Mutating a nanobody against HxsD

The target is the His-Xaa-Ser system protein HxsD from Gammaproteobacteria, or possibly one domain of it.

Target sequence: MTWPVTLKLDSAAYPLSVVQRAAYSLANTVAIQVGIETNQISLTAHPAEARLTLSPEQAHSLILQHLNDFALRDHINRETAGLREVLARAALAGCGVSQ

Starting nanobody, numbered sequentially along the chain: QVQLQESGGGLVQAGESLRLSCAASGGTFSSYGMGWFRQAPGKEREFVASISRRGVIVYAMDFVKGRFTISRDNSKNTLYLQMNSLKPEDTAVYYCAASRSPEGGVLEDDYDYWGQGTQVTVSS

A model of the two together, with the target as the first chain:
């Protein structure tokens, strides 16, 4: 595997918001460009301005790890959005009732 | 509130290059996600490119196709769009936008502050 590291992602499995958050979280480690295509998201990564050597294989693994982490977070957020709204409203009501 | 002023637009011939600038004032430029949008006559405003606070770049590949380069210079509070190999279909008003989200975004609703736009006209 050589630089640049490239990935083609199914946008249904990895929505753009997930890809952007993963890329942002890795900005100090890899320099990432994202391309929006009809049904795909393309990701191109180079080593960031770091003194330590990073292999293309290590970068590929880190990118996948962060993509999958943010994809899981997105899924959980969507599944729990109704509950979090109820809890947030309850917390705000408690704060607004001063005794 | 940040204020944005685009410049560098004009009339060019197909195949030529043009560099757009967007000067920011009245805010902390380095904390914003920044983007370029364009609106051709009779069309909806469309995303061109964005650059996050940390330098993550997103392009609309369907029409950019490697011809445009977004960059930012935080020491000058300036966003740039280098446009190469211009085509008549690139004729539009180009808008600079800033988002309080450091990531920026690809939708108009992701952006809180907008410039007035600069006209780019590409003749065949």

All structures and binding outcomes here are computed predictions, not measurements.

1. Problem: Does R53W+V58S give the nanobody a gain in affinity? Solution: No, predicted affinity falls sharply. In the starting design, our first incumbent, CDR2 residue R53 grazes target Y24, and V58 rests against target strand residues V34 and I36. The variant has no reliable bound structure. Either added bulk at 53 or lost hydrophobic surface at 58 could be responsible.

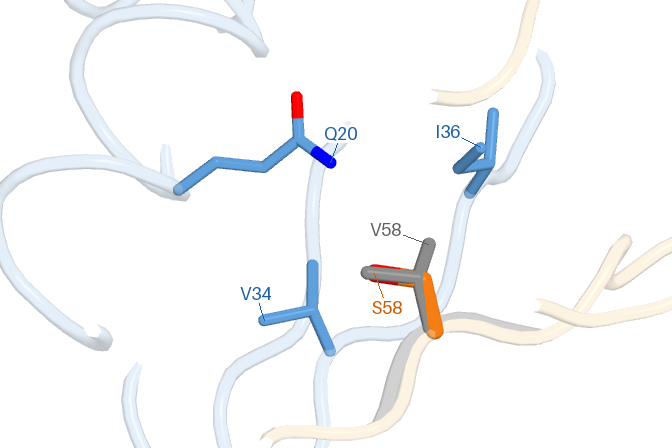
V58S overlaid on the earlier pose near target Q20, V34 and I36, with the old side chain gray, the new one orange and target residues blue. In every panel, a dashed line is a polar contact in that particular model; the text follows the consensus of the predictions, so the two can differ.

2. Problem: Would you expect R53W+V58A to help the binder engage the target? Solution: No, it should greatly hinder engagement. Alanine is nonpolar but offers target V34 and I36 less surface than valine, and again no convincing complex emerges. With R53W also present, the cause remains open.

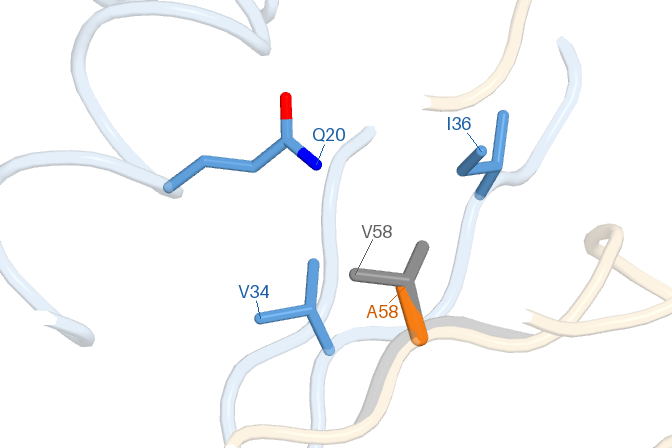
V58A overlaid on the earlier pose, with target Q20, V34 and I36.

3. Problem: The V58T variant and the incumbent bind about equally. True or false? Solution: False; the variant is predicted to bind better. Threonine, shaped much like valine, keeps the packing against target V34 and I36 and adds a hydrogen bond to target Q20, a likely source of the gain. Binder Y59 also picks up contact with target Q33. V58T is carried forward.

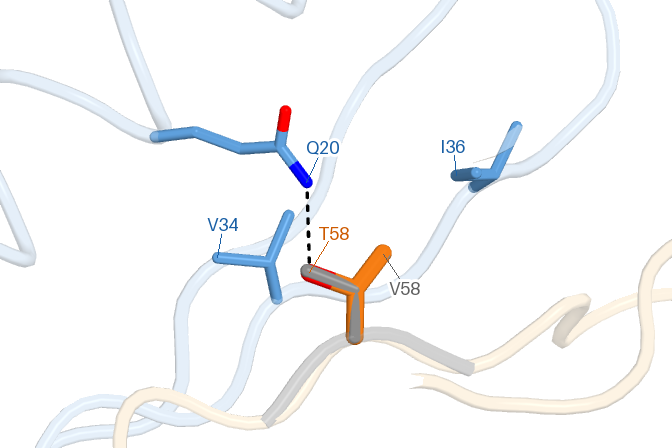
V58T beside target Q20, V34 and I36.

4. Problem: Is R54K+V106L a gain-of-affinity pair? Solution: No, it greatly reduces predicted affinity. In CDR2, R54 hydrogen-bonds to the backbone of target Y24 and lies against target Y24 and A27. In CDR3, V106 meets target L16 and I36. Both mutations are conservative, yet the variant cannot be placed with confidence.

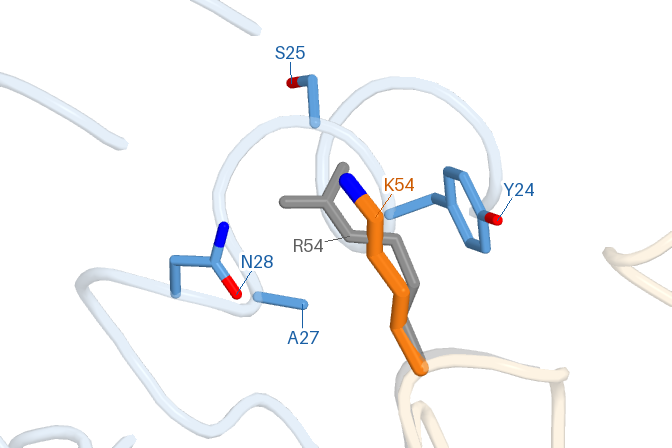
R54K with target Y24, S25, A27 and N28.

5. Problem: Should R53S+S101G help engagement? Solution: Yes, it is expected to help. Serine preserves the hydrogen bond that R53 makes to target Y24 in the incumbent. CDR3 position 101 has no lasting target contact before or after, but binder G104 gains a backbone hydrogen bond to target Q20. Glycine may let the loop settle, though neither mutation can be credited alone. Both join the incumbent.

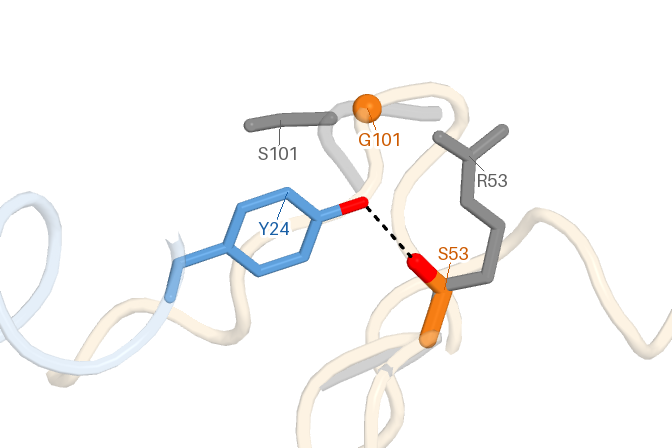
R53S+S101G with target Y24.

6. Problem: The R54T+I57V variant binds about as well as the incumbent. True or false? Solution: False; modelled binding is far worse, with no dependable pose. Threonine may be too short to replace R54 against target Y24 and A27. CDR2 residue I57 pairs with target I32 and V34 through backbone hydrogen bonds, which valine could in principle keep.

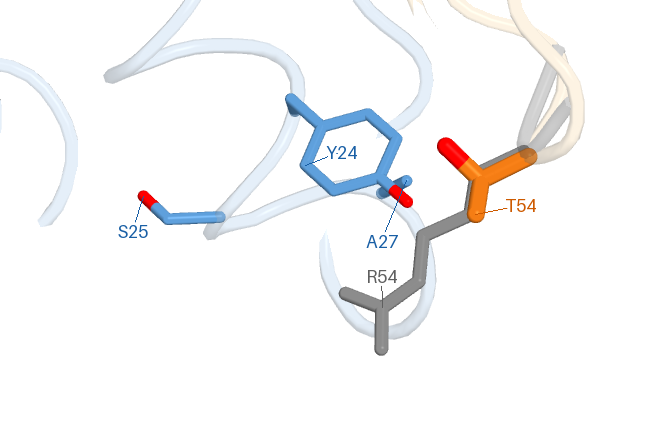
R54T near target Y24, S25 and A27.

7. Problem: Is S53Y a gain-of-affinity mutation? Solution: No, predicted affinity drops steeply. S53 hydrogen-bonds to target Y24, whereas the tyrosine variant finds no clear binding mode. Since serine and flexible arginine both fit here, a large rigid ring is probably the difficulty, consistent with the R53W variants.

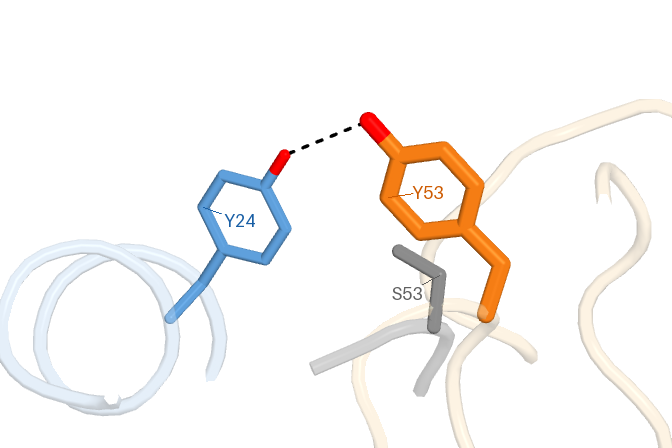
S53Y beside target Y24.

8. Problem: Would you expect T58I+G104R to aid engagement? Solution: No, it should be a major hindrance. Isoleucine lacks the hydroxyl with which T58 bonds to target Q20, and arginine adds bulk where the G104 backbone meets that same residue. Either could matter, but the modelled complex is too uncertain to tell.

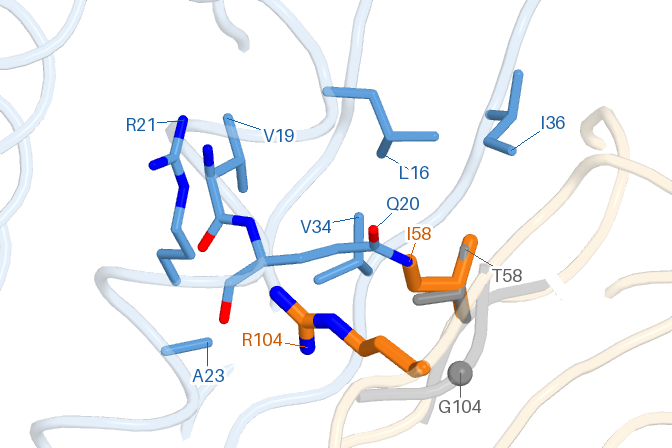
T58I+G104R overlaid on the earlier pose, with target residues including L16, Q20, V34 and I36.

9. Problem: R54E+Y59A leaves binding about the same. True or false? Solution: False; the variant is predicted to bind far worse and has no trustworthy pose. Glutamate reverses the charge at 54, and its side chain cannot donate a hydrogen bond to the target Y24 backbone. In CDR2, alanine removes the ring that Y59 lays against target Q33 and may weaken backbone pairing with target V34 and I36.

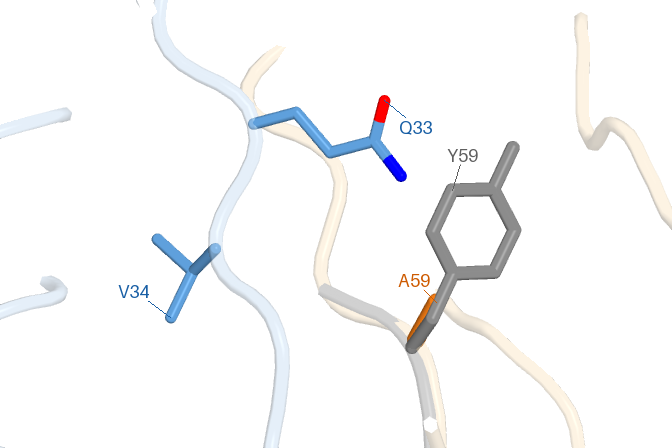
Y59A with target Q33 and V34.

10. Problem: Does T58V+E108D raise affinity? Solution: No, computed affinity is much lower. Valine touches target Q20, V34 and I36 but cannot keep threonine's hydrogen bond. Binder G104 also loses its bond to target Q20, and Y59 leaves target Q33. CDR3 position 108 makes no consistent contact in either form, so the reversal at 58 is the likelier cause.

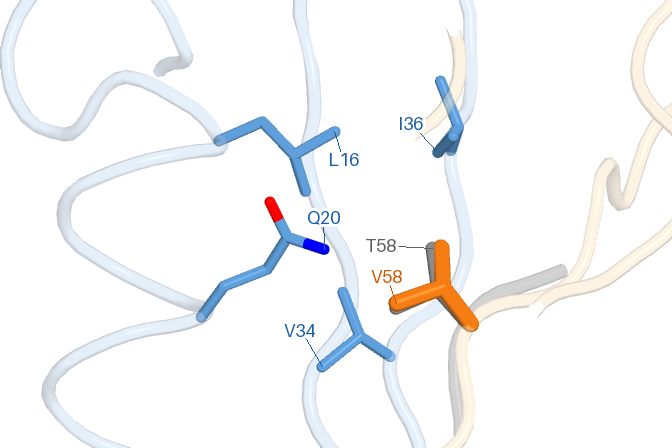
T58V among target L16, Q20, V34 and I36.

11. Problem: Would S52A+Y59Q help the binder engage? Solution: No, it is expected to hinder engagement. Alanine at CDR2 position 52 still touches target Y24. Q59 keeps the backbone pairing with target V34 and I36 but loses the packing against target Q33, and binder G104 loses its bond to target Q20. These losses seem to outweigh a new contact between framework M61 and target I36.

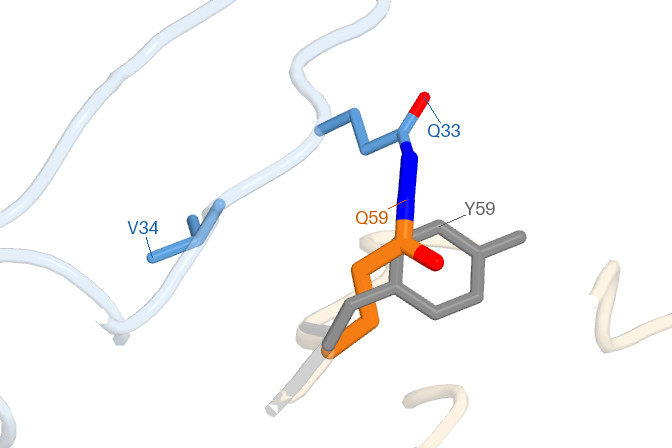
Y59Q with target Q33 and V34.

12. Problem: The V56T variant and the incumbent bind about equally. True or false? Solution: False; predicted binding is far weaker. CDR2 residue V56 sits against target helix residues A23 and Y24. Threonine keeps only the A23 contact, and binder Y59 parts from target Q33. Because the shape hardly changes, the likely trouble is a hydroxyl in a nonpolar spot.

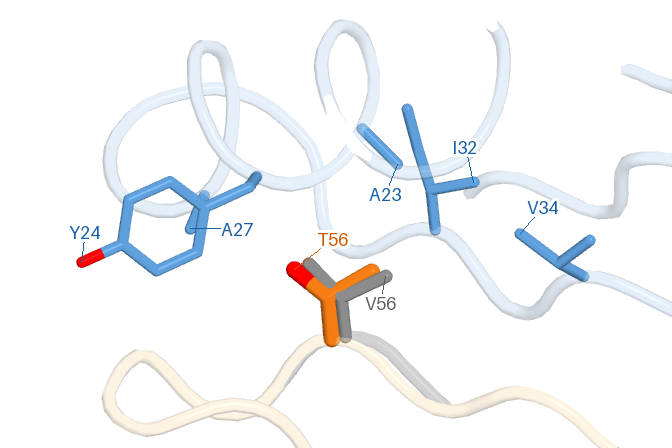
V56T among target A23, Y24, A27, I32 and V34.

13. Problem: Is V56I+E103A a gain-of-affinity pair? Solution: No, modelled affinity falls a long way. I56 still meets target A23 and Y24, and in CDR3 the alanine gives up only a glancing contact with target R21. However, binder S52 and S53 lose their contacts with target Y24, and R54 loses target A27. The larger isoleucine may push CDR2 off the helix, although E103A could contribute.

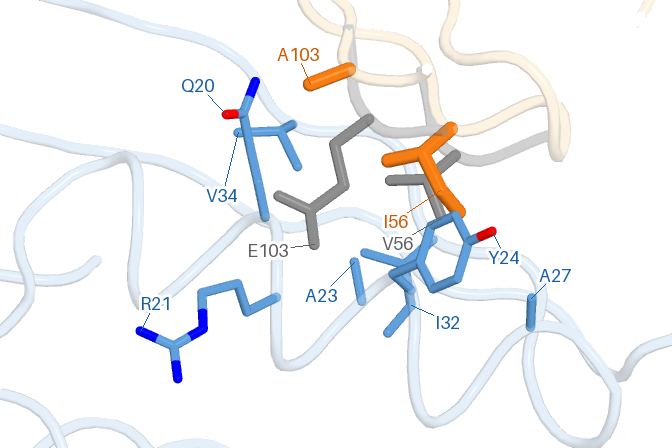
V56I+E103A with target residues including R21, A23, Y24 and A27.

14. Problem: Should V56I+I57K improve engagement? Solution: No, it is predicted to impair it severely, leaving no well-defined complex. Isoleucine again adds bulk beside target A23 and Y24, while lysine may support the backbone pairing with target I32 and V34 less well than the strand-favoring I57. Their effects cannot be separated.

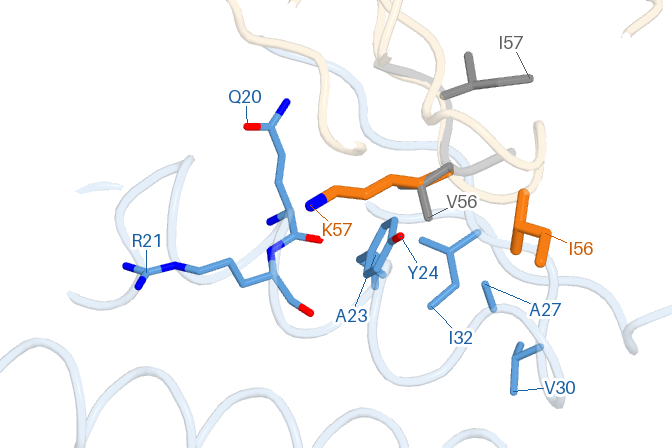
V56I+I57K overlaid on the earlier pose, with target residues including A23, Y24, A27 and I32.

15. Problem: The T58L+Y59L variant roughly matches the incumbent in binding. True or false? Solution: False; it is predicted to bind better. L58 packs against target Q20 and V34, giving up the hydrogen bond and the contact with target I36. L59 keeps tyrosine's backbone pairing and contact with target Q33. Binder F47 and V106 lose target I36, V56 loses target Y24, and framework D62 approaches the like-charged target E37. These contacts do not explain the gain. Both leucines join the incumbent.

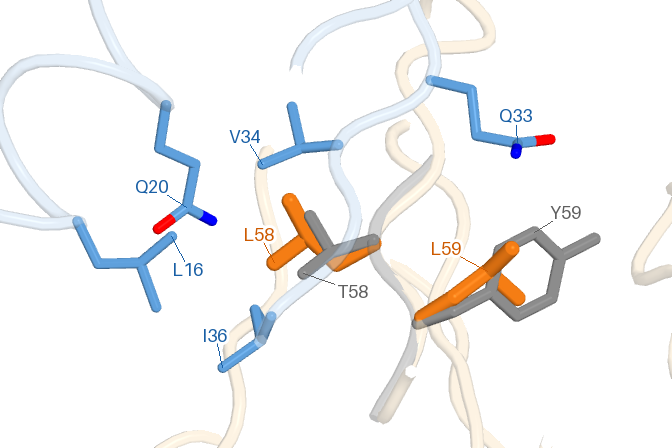
T58L+Y59L with target L16, Q20, Q33, V34 and I36.

16. Problem: Is R54K alone a gain-of-affinity mutation? Solution: No, predicted affinity is essentially unchanged, so R54 stays. Lysine loses the hydrogen bond to the target Y24 backbone but still lies along target Y24 and A27, suggesting that the packing matters more. This casts suspicion on V106L in variant 4, though the incumbent has changed since then.

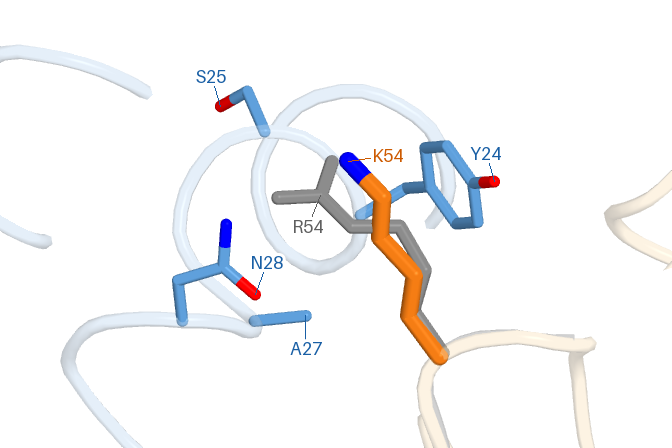
R54K beside target Y24, S25, A27 and N28.

17. Problem: Would you expect L58V+G104K to help engagement? Solution: No, it should hinder it greatly. Valine still touches target Q20 but trades target V34 for I36. K104 keeps the backbone bond to target Q20, binder E103 gains a salt bridge with target R21, and D62 no longer brings its charge close to target E37. Several of these changes look favorable, so the contacts leave the loss unexplained.

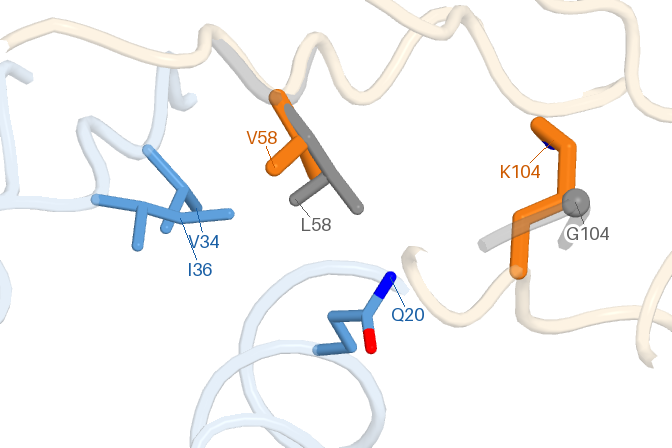
L58V+G104K with target Q20, V34 and I36.

The best design is variant 15, which carries R53S+V58L+Y59L+S101G relative to the start. It is predicted to bind far better than the starting nanobody, and its interface is modelled with confidence.

Final sequence: QVQLQESGGGLVQAGESLRLSCAASGGTFSSYGMGWFRQAPGKEREFVASISSRGVILLAMDFVKGRFTISRDNSKNTLYLQMNSLKPEDTAVYYCAASRGPEGGVLEDDYDYWGQGTQVTVSS

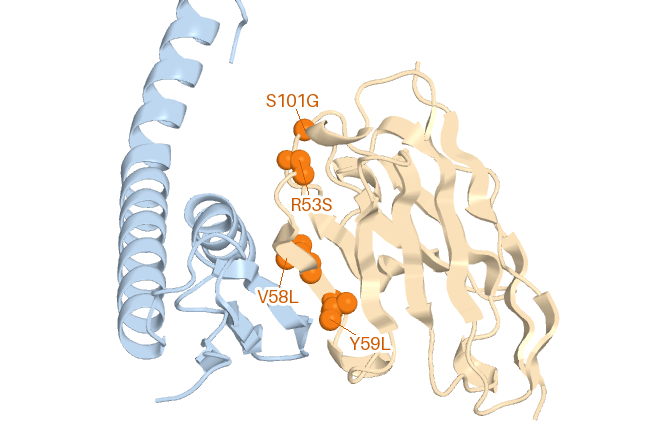
The whole final complex, with the target pale blue, the binder pale orange and side chains that differ from the start as orange spheres.

The predictions favor a binder that pairs with the target's strand while covering the neighboring helix. Binder I57, L59 and M61 make backbone hydrogen bonds along target I32, V34 and I36, and D62 bonds to target T38. Binder positions 52 to 54, P102 and E103 surround target Y24, while the CDR3 backbone at 103 and 104 bonds to target Q20 and V106 covers target L16.

For binder side chains, they favor a small polar serine at 53, a long arginine or lysine at 54, and valine at 56. At 58, threonine beats valine, and leucine does better still when paired with leucine at 59. They argue against an aromatic ring at 53 or a hydroxyl at 56. With less certainty, because the mutations come in pairs, they also discourage extra bulk at 56, 104 or 106, very small residues at 58, alanine or glutamine at 59, and replacing I57.